The target is the histidine utilization repressor from Gluconobacter.

Target sequence: MTVHRALRELTSEGVVTRAQGVGTFVAEPAQRVELLELCDIADDIVSNGHIHTTKIISLDVIRADSNLATAFEQRPGARLFHSIIVHFEDDTPLQSEERFVSPHFAPDYMEQDFSATHPHRHLSSIARPEEIEHVVFAVTPSVDICTLLDLDEPEACLQLMRRTWVDGRVVMKGVFTYSGSRYSFVGRYRP

Starting minibinder: MTREEYDAADAVLDQLEERYARVLAQGTGPDAKAQARTLRQEMRIVYRQLDDYLYSSAADDDDQ

A model of the two together, with the target as the first chain:
């Protein structure tokens, strides 16, 4: 009981840092999910003493295919807001961010100036998610990802898939891809 | 809402988005801002209606 409560308190404080060569996961999946909940790439870059910038690759409205409709727990054909943004640490691309966003949840998404703010900050200002799902994969990047992350040759990447629920509905799906040589997920807690 | 009603509301949203884009292209005067605000409110109502259909049972579409 005491250990479990301490882990929840630490996770709510957003203790997620970058570290090399060590696994980022702790004992229980729920705690790991909460440890990643507050991971804002911009805050991470700035807290490490670096300059954060972005490049907006695309921002458009799309129709959900069958895979996206399943991910959103919806009927096919929904309109979704879609963005692709690359986040830079100084002059180096650190994260490729692809988001699909419910227009009902975030009706102003397409009008945001994502050079002045960024999607995580905007979405967090609307509502606190009641549930977050994180799945992490090691992937071989596509040619498009290699271009976005400025990789001359494919290297192992970390890919974080996130879904968030508000009012019992999926409101966002995110796919975040990082060069494995430049980024790692870290959770730290006090037993 | 039926599938036909959903398709009609979806088409209305296309028209509202076009009108909104035209209003924004005309500049930032007070009349343009008021029109944009009105259009955004109309679009929010339609987005809510579409969202409710998308999470509803598909049985209404299949039975008839």
């Amino acid at each position: 009981m005491t250990v479990h409560r301490a882990l929840r308190e630490l996770t709510s404080e957003g203790v997620v840092t970058r570290a090399q060569g060590v696994g980022t996961f702790v004992a229980e999946p729920a705690q790991r999910v909460e440890l990643l909940e507050l991971c804002d790439i911009a805050d991470d870059i700035v807290s490490n003493g670096h300059i954060h910038t972005t490049k907006i690759i695309s921002l458009d409205v799309i129709r959900a295919d069958s895979n996206l409709a399943t991910a959103f727990e919806q009927r096919p054909g929904a309109r979704l807001f879609h963005s692709i943004i690359v986040h830079f640490e100084d002059d180096t691309p650190l994260q490729s961010e692809e988001r699909f966003v419910s227009p009902h949840f975030a009706p102003d998404y397409m009008e945001q100036d994502f050079s002045a703010t960024h999607p995580h900050r905007h979405l967090s200002s609307i509502a606190r998610p009641e549930e977050i799902e994180h799945v992490v994969f090691a992937v071989t990047p596509s040619v498009d990802i290699c271009t976005l992350l400025d990789l001359d040759e494919p290297e192992a990447c970390l890919q974080l898939m996130r879904r968030t629920w508000v009012d019992g509905r999926v409101v966002m799906k995110g796919v975040f891809t990082y060069s494995g040589s430049r980024y790692s997920f870290v959770g730290r807690y006090r037993p | 809402m039926t599938r036909e009603e959903y398709d009609a509301a979806d088409a209305v949203l296309d028209q509202l988005e076009e009108r909104y884009a035209r209003v924004l292209a005309q500049g930032t005067g007070p009349d343009a801002k008021a029109q944009a605000r009105t259009l955004r409110q109309e679009m929010r109502i339609v987005y809510r209606q579409l969202d409710d259909y998308l999470y509803s049972s598909a049985a209404d579409d299949d039975d008839q």

All structures and outcomes here are computed predictions, and none has been checked by experiment.

## Candidate 1

Problem: Are A36→L and D51→E in the binder a good idea or a bad one?

Solution: A good idea: predicted affinity rises, and this becomes the current lead. E51 keeps D51's salt bridge to target R169 and trades contact with target H104 for a hydrogen bond to S102, perhaps through its longer reach. L36 makes no steady contact, and binder R44, Y53 and Y55 each lose a polar interaction. Neither replacement can take sole credit.

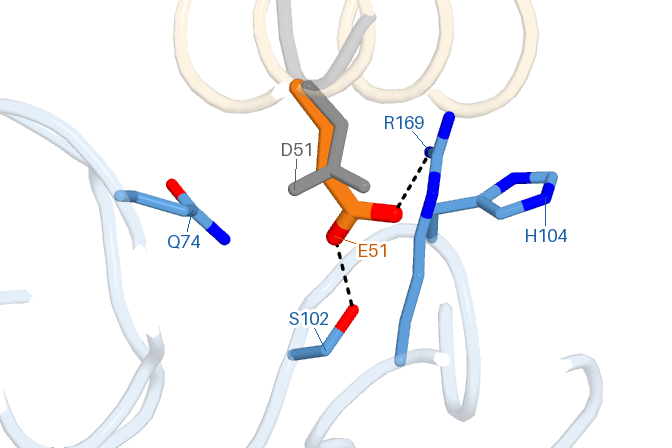
D51→E near target Q74, S102, H104 and R169, with the old binder laid onto the new pose (old side chain gray, new orange, target residues blue). Here and below, any dashes link polar atoms that lie close in one sampled model; a bond that most other predictions lack is treated as absent in the text.

## Candidate 2

Problem: Would Y47→V hurt how the binder sticks?

Solution: Yes, it is predicted to hurt badly, leaving no reliable bound arrangement. In the current lead, Y47 rests against target R79, F81, P103 and H104. Valine is probably too short to cover the surface that the aromatic ring spans.

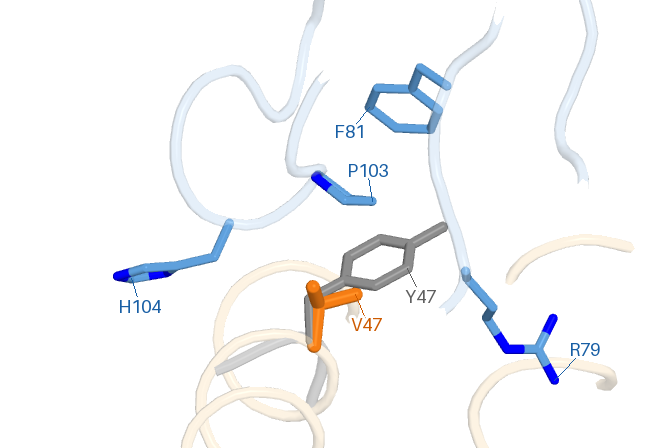
Y47→V overlaid on the earlier pose, beside target R79, F81, P103 and H104.

## Candidate 3

Problem: L13→Q with E51→H would impair recognition of the target. True?

Solution: True: predicted recognition is severely impaired, and the binder's placement becomes uncertain. In the current lead, L13 lies against target R79, while E51 bonds to target S102 and R169. Glutamine is less hydrophobic than leucine, and histidine lacks glutamate's negative charge, so either could be responsible.

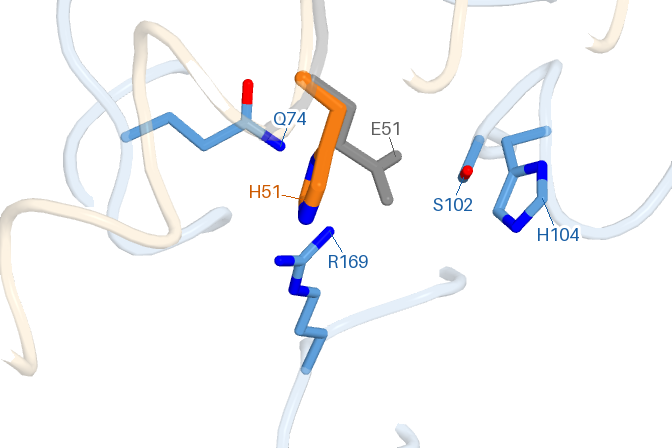
E51→H overlaid on the earlier pose, with target Q74, S102, H104 and R169.

## Candidate 4

Problem: Should you worry that D10→T and D14→E might damage binding?

Solution: Yes, binding is predicted to worsen. Binder D10 forms salt bridges with target R63 and R79, and D14 also pairs with R79. Their replacements only graze that arginine, and binder Y47 loses contact with target H104. E14 is still acidic, which suggests that geometry matters alongside charge.

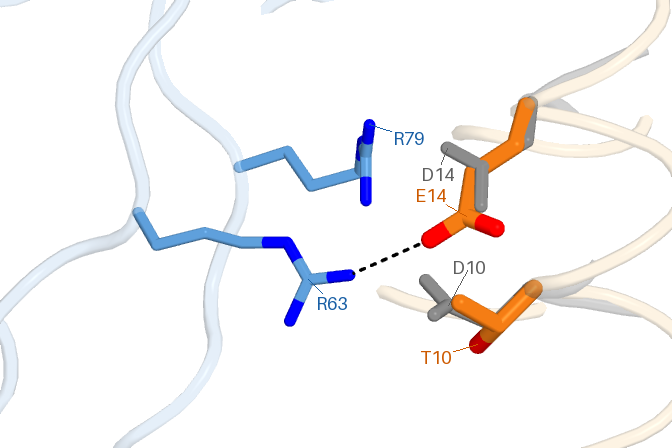
D10→T and D14→E beside target R63 and R79.

## Candidate 5

Problem: D10→Y plus R48→M: good or bad for binding?

Solution: Bad: predicted binding drops sharply, with no convincing complex. Tyrosine cannot reproduce D10's salt bridges to target R63 and R79, a plausible cause. Methionine also replaces an arginine that leans on target H104, so the blame may be shared.

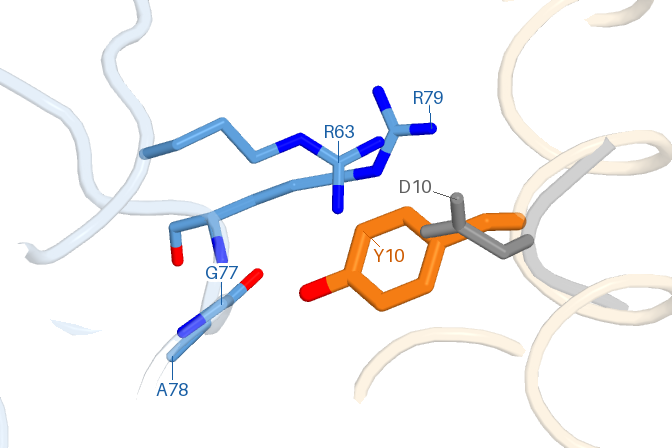
D10→Y superimposed on the earlier pose, near target R63, G77, A78 and R79.

## Candidate 6

Problem: Would Y6→N, D10→N, R44→E and Y55→F loosen the binder's grip?

Solution: Yes, they are expected to loosen it greatly, and no dependable pose emerges. N10 removes the charge facing target R63 and R79, while E44 reverses a charge beside target H104 and P107. F55 lacks the hydroxyl of Y55, which hydrogen-bonds to the target backbone at F72 and V170. Binder Y6 only brushes target G77. These effects cannot be separated.

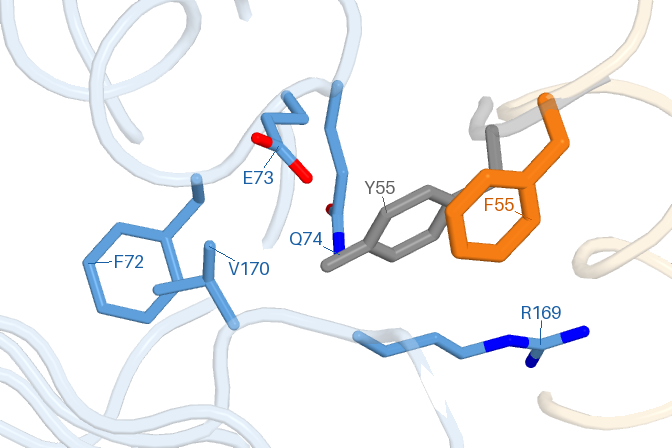
Y55→F among target F72, E73, Q74, R169 and V170.

## Candidate 7

Problem: E51→D with Y55→A would weaken recognition. True or false?

Solution: True, modelled recognition weakens. The shorter D51 hydrogen-bonds to target Q74 and H104 but gives up S102 and R169. A55 loses the tyrosine's hydrogen bonds and scarcely reaches target E73, Q74 and R169. Binder Y47 also parts from target F81. Any of these losses could contribute.

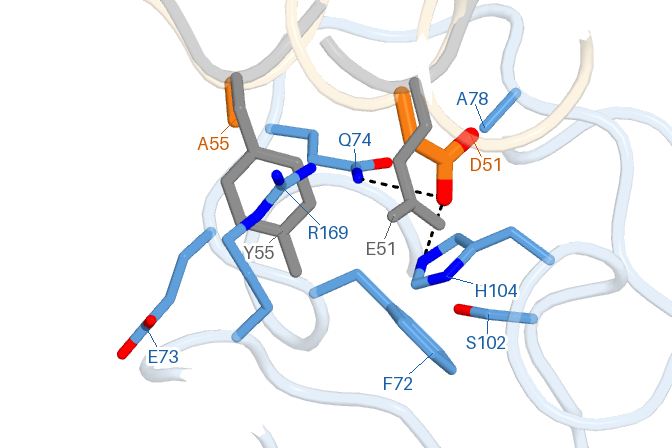
E51→D and Y55→A with target residues including E73, Q74, S102, H104 and R169.

## Candidate 8

Problem: Are Y6→L, R44→Q, Y55→I and S57→E cause for concern?

Solution: Yes, predicted binding is far worse. I55 still touches target Q74 and R169 but loses the tyrosine's hydrogen bonds, and binder Y47 slips off target F81. L6 makes no lasting contact. Yet Q44 keeps the hydrogen bond to target H104's backbone, and E57 gains a salt bridge with target R75. The contacts do not readily explain so large a drop.

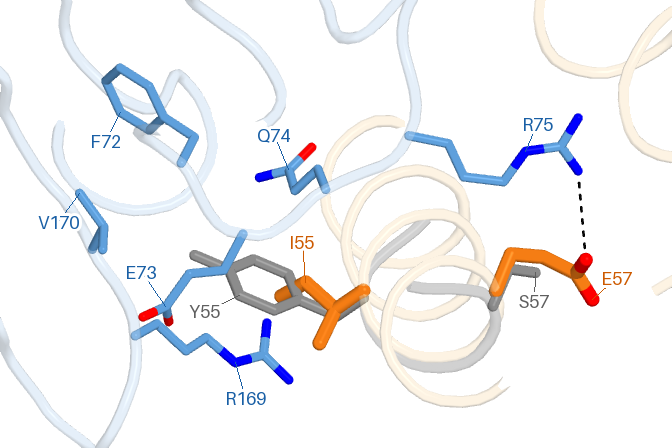
Y55→I and S57→E near target F72, E73, Q74, R75, R169 and V170.

## Candidate 9

Problem: Is combining R44→Q, R48→G, Y55→A and D60→A a good move or a bad one?

Solution: A good one: computed affinity rises, and all four enter the current lead. Q44 preserves the arginine's contacts with target H104 and P107, including the backbone hydrogen bond. G48 largely lets go of target H104, A55 only skims target E73, Q74 and R169, and position 60 has no steady partner either way.

These contacts leave the gain unexplained. They do suggest that binder Y55 is dispensable in this setting, which casts some suspicion on E51→D in candidate 7.

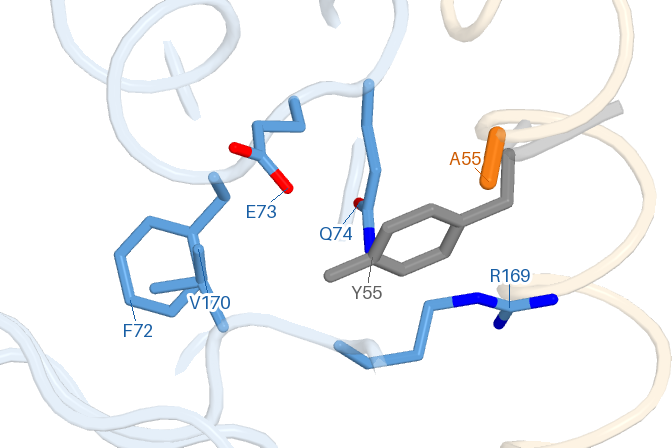
Y55→A beside target F72, E73, Q74, R169 and V170.

## Candidate 10

Problem: Would D10→E and Y47→M hurt attachment to the target?

Solution: Yes, the predicted harm is large, with no trustworthy docking. E10 keeps the charge that pairs with target R63 and R79 but may put it in the wrong place. M47 offers a flexible chain where a flat ring meets target R79, P103 and H104. Even chemically related replacements may fit poorly here.

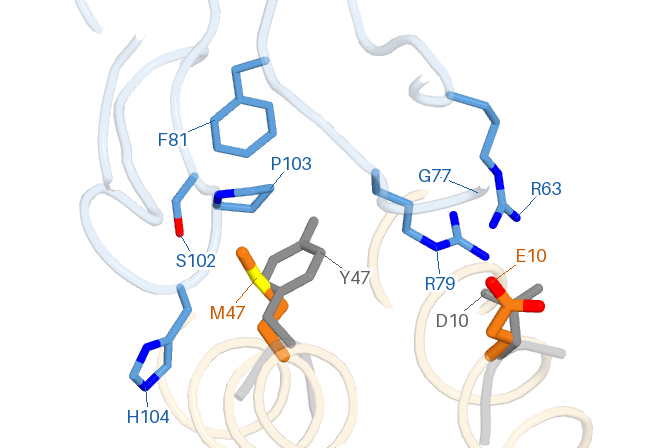
Y47→M and D10→E overlaid on the earlier pose, with target residues including R63, R79, F81, P103 and H104.

## Candidate 11

Problem: E51→N and Y53→R would impair recognition. Is that so?

Solution: It is: computed recognition falls steeply, and no clear binding mode remains. Asparagine is shorter than E51 and neutral, so it cannot keep the salt bridge to target R169 and may miss target Q74 and S102. R53 puts a positive charge where tyrosine lies against target R75, possibly adding repulsion.

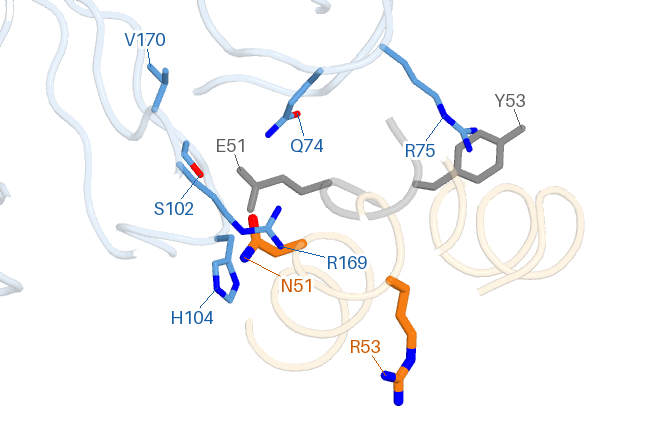
E51→N and Y53→R near target Q74, R75, S102, H104, R169 and V170.

## Candidate 12

Problem: Should you be concerned about what I45→P does to binding?

Solution: No, it is predicted to enhance binding, and it joins the current lead. Neither residue at position 45 steadily touches the target. Elsewhere, binder R40 gains packing against target E111, while binder Y53 loses its packing against target R75. Proline usually bends or disrupts a helix, so it may reposition the binder's second helix, though that is only an inference.

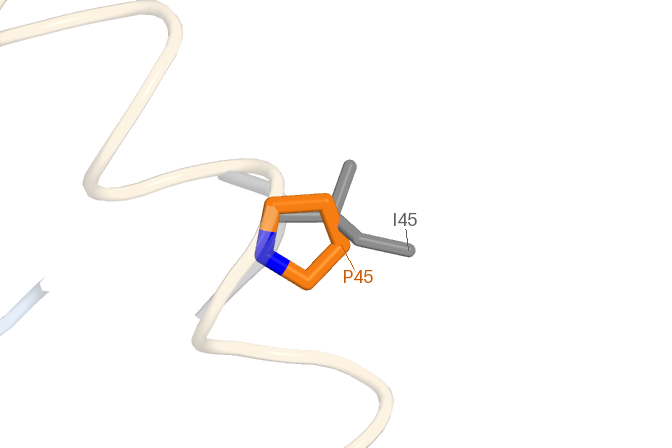
I45→P, with no target residue near enough to draw.

## Candidate 13

Problem: L13→F, D14→N, R40→K and E51→N: a good idea or a bad idea?

Solution: A bad idea: expected affinity plunges, and the binder cannot be placed with confidence. F13 adds bulk beside target R79, and N14 removes a charge now paired with target R63 and R79. K40 stays positive but lacks the broad tip of the arginine that contacts target P107, D108 and E111. N51 may fall short of target S102. No single cause is isolated.

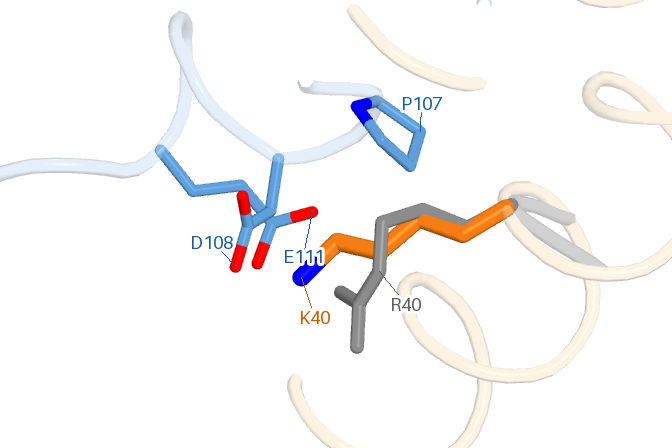
R40→K superimposed on the earlier pose, beside target P107, D108 and E111.

## Candidate 14

Problem: Would E17→L, Q44→R, Y47→R and A58→E make the binder stick less well?

Solution: Yes, much less well in the prediction, which yields no credible complex. L17 forfeits a salt bridge to target R79, and R47 brings a like charge toward that arginine, a likely conflict. E58 enlarges a residue touching target Q74. R44 merely restores a residue that earlier leads accommodate, making it a weaker suspect.

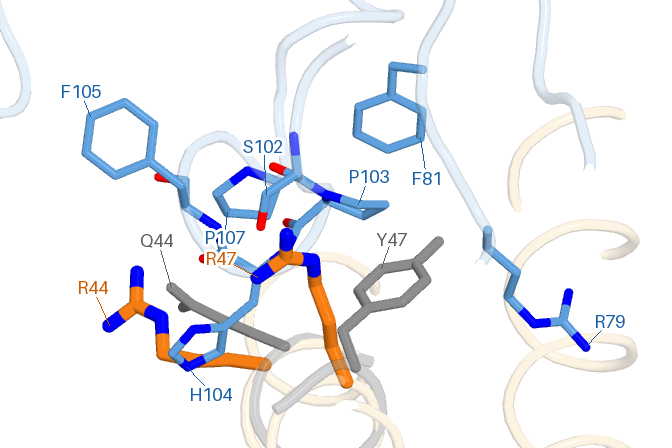
Y47→R and Q44→R overlaid on the earlier pose, with target residues including R79, F81, P103, H104 and P107.

## Candidate 15

Problem: K33→R with Q41→D would compromise recognition. True?

Solution: Not true: predicted recognition holds about steady, and the current lead is kept. Neither position has a stable target contact before or after, which probably explains the tolerance. Binder L24 gains contact with target M110 without evident benefit.

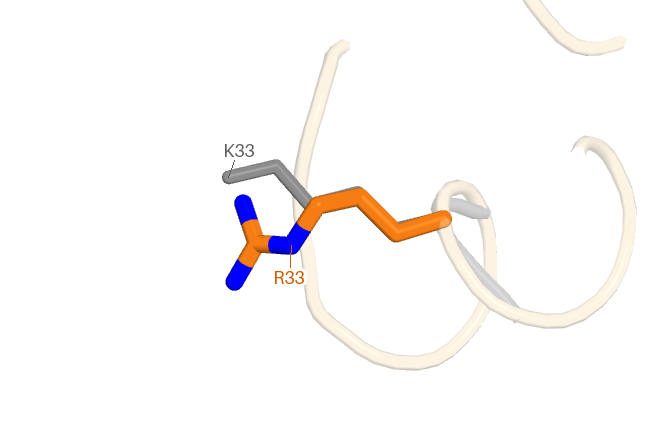
K33→R, with no target residue close enough to show.

## What the predictions favor

The best design is candidate 12, predicted to bind far better than the start. It carries A36→L, R44→Q, I45→P, R48→G, D51→E, Y55→A and D60→A.

Final sequence: MTREEYDAADAVLDQLEERYARVLAQGTGPDAKAQLRTLRQEMQPVYGQLEDYLASSAAADDDQ

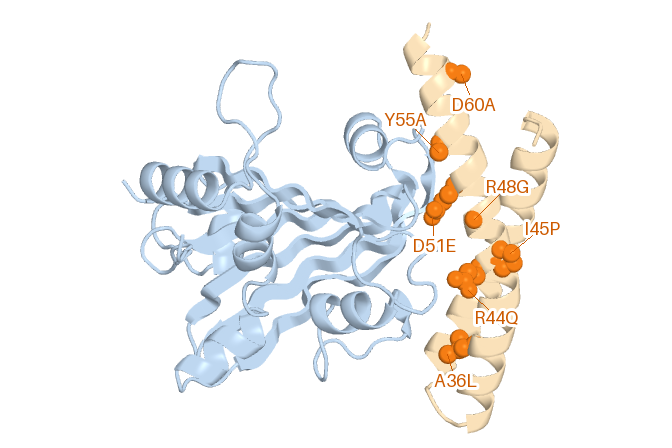
The final complex, with the target pale blue, the binder pale orange and side chains that differ from the start as orange spheres.

On the binder's first helix, the predictions favor acidic D10, D14 and E17 facing the target's R63 and R79 patch, with hydrophobic L13 alongside. On the second, they favor aromatic Y47 against target R79, P103 and H104, and glutamate at 51 reaching target S102.

Around this core, binder Y20, L24, L36 and R40 gather at target E111. Glutamine or arginine at 44 can bond to target H104's backbone. Binder D52 and D61 pair with target R169 and R75 respectively, and binder L54 bonds to R75 backbone to backbone. Positions 48 and 55 can be small, at least in combination, and proline at 45 seems to help indirectly.

The predictions argue against losing the ring at 47 or changing the charge or length of D10, D14 or E51. Of these warnings, only Y47→V rests on a replacement made alone.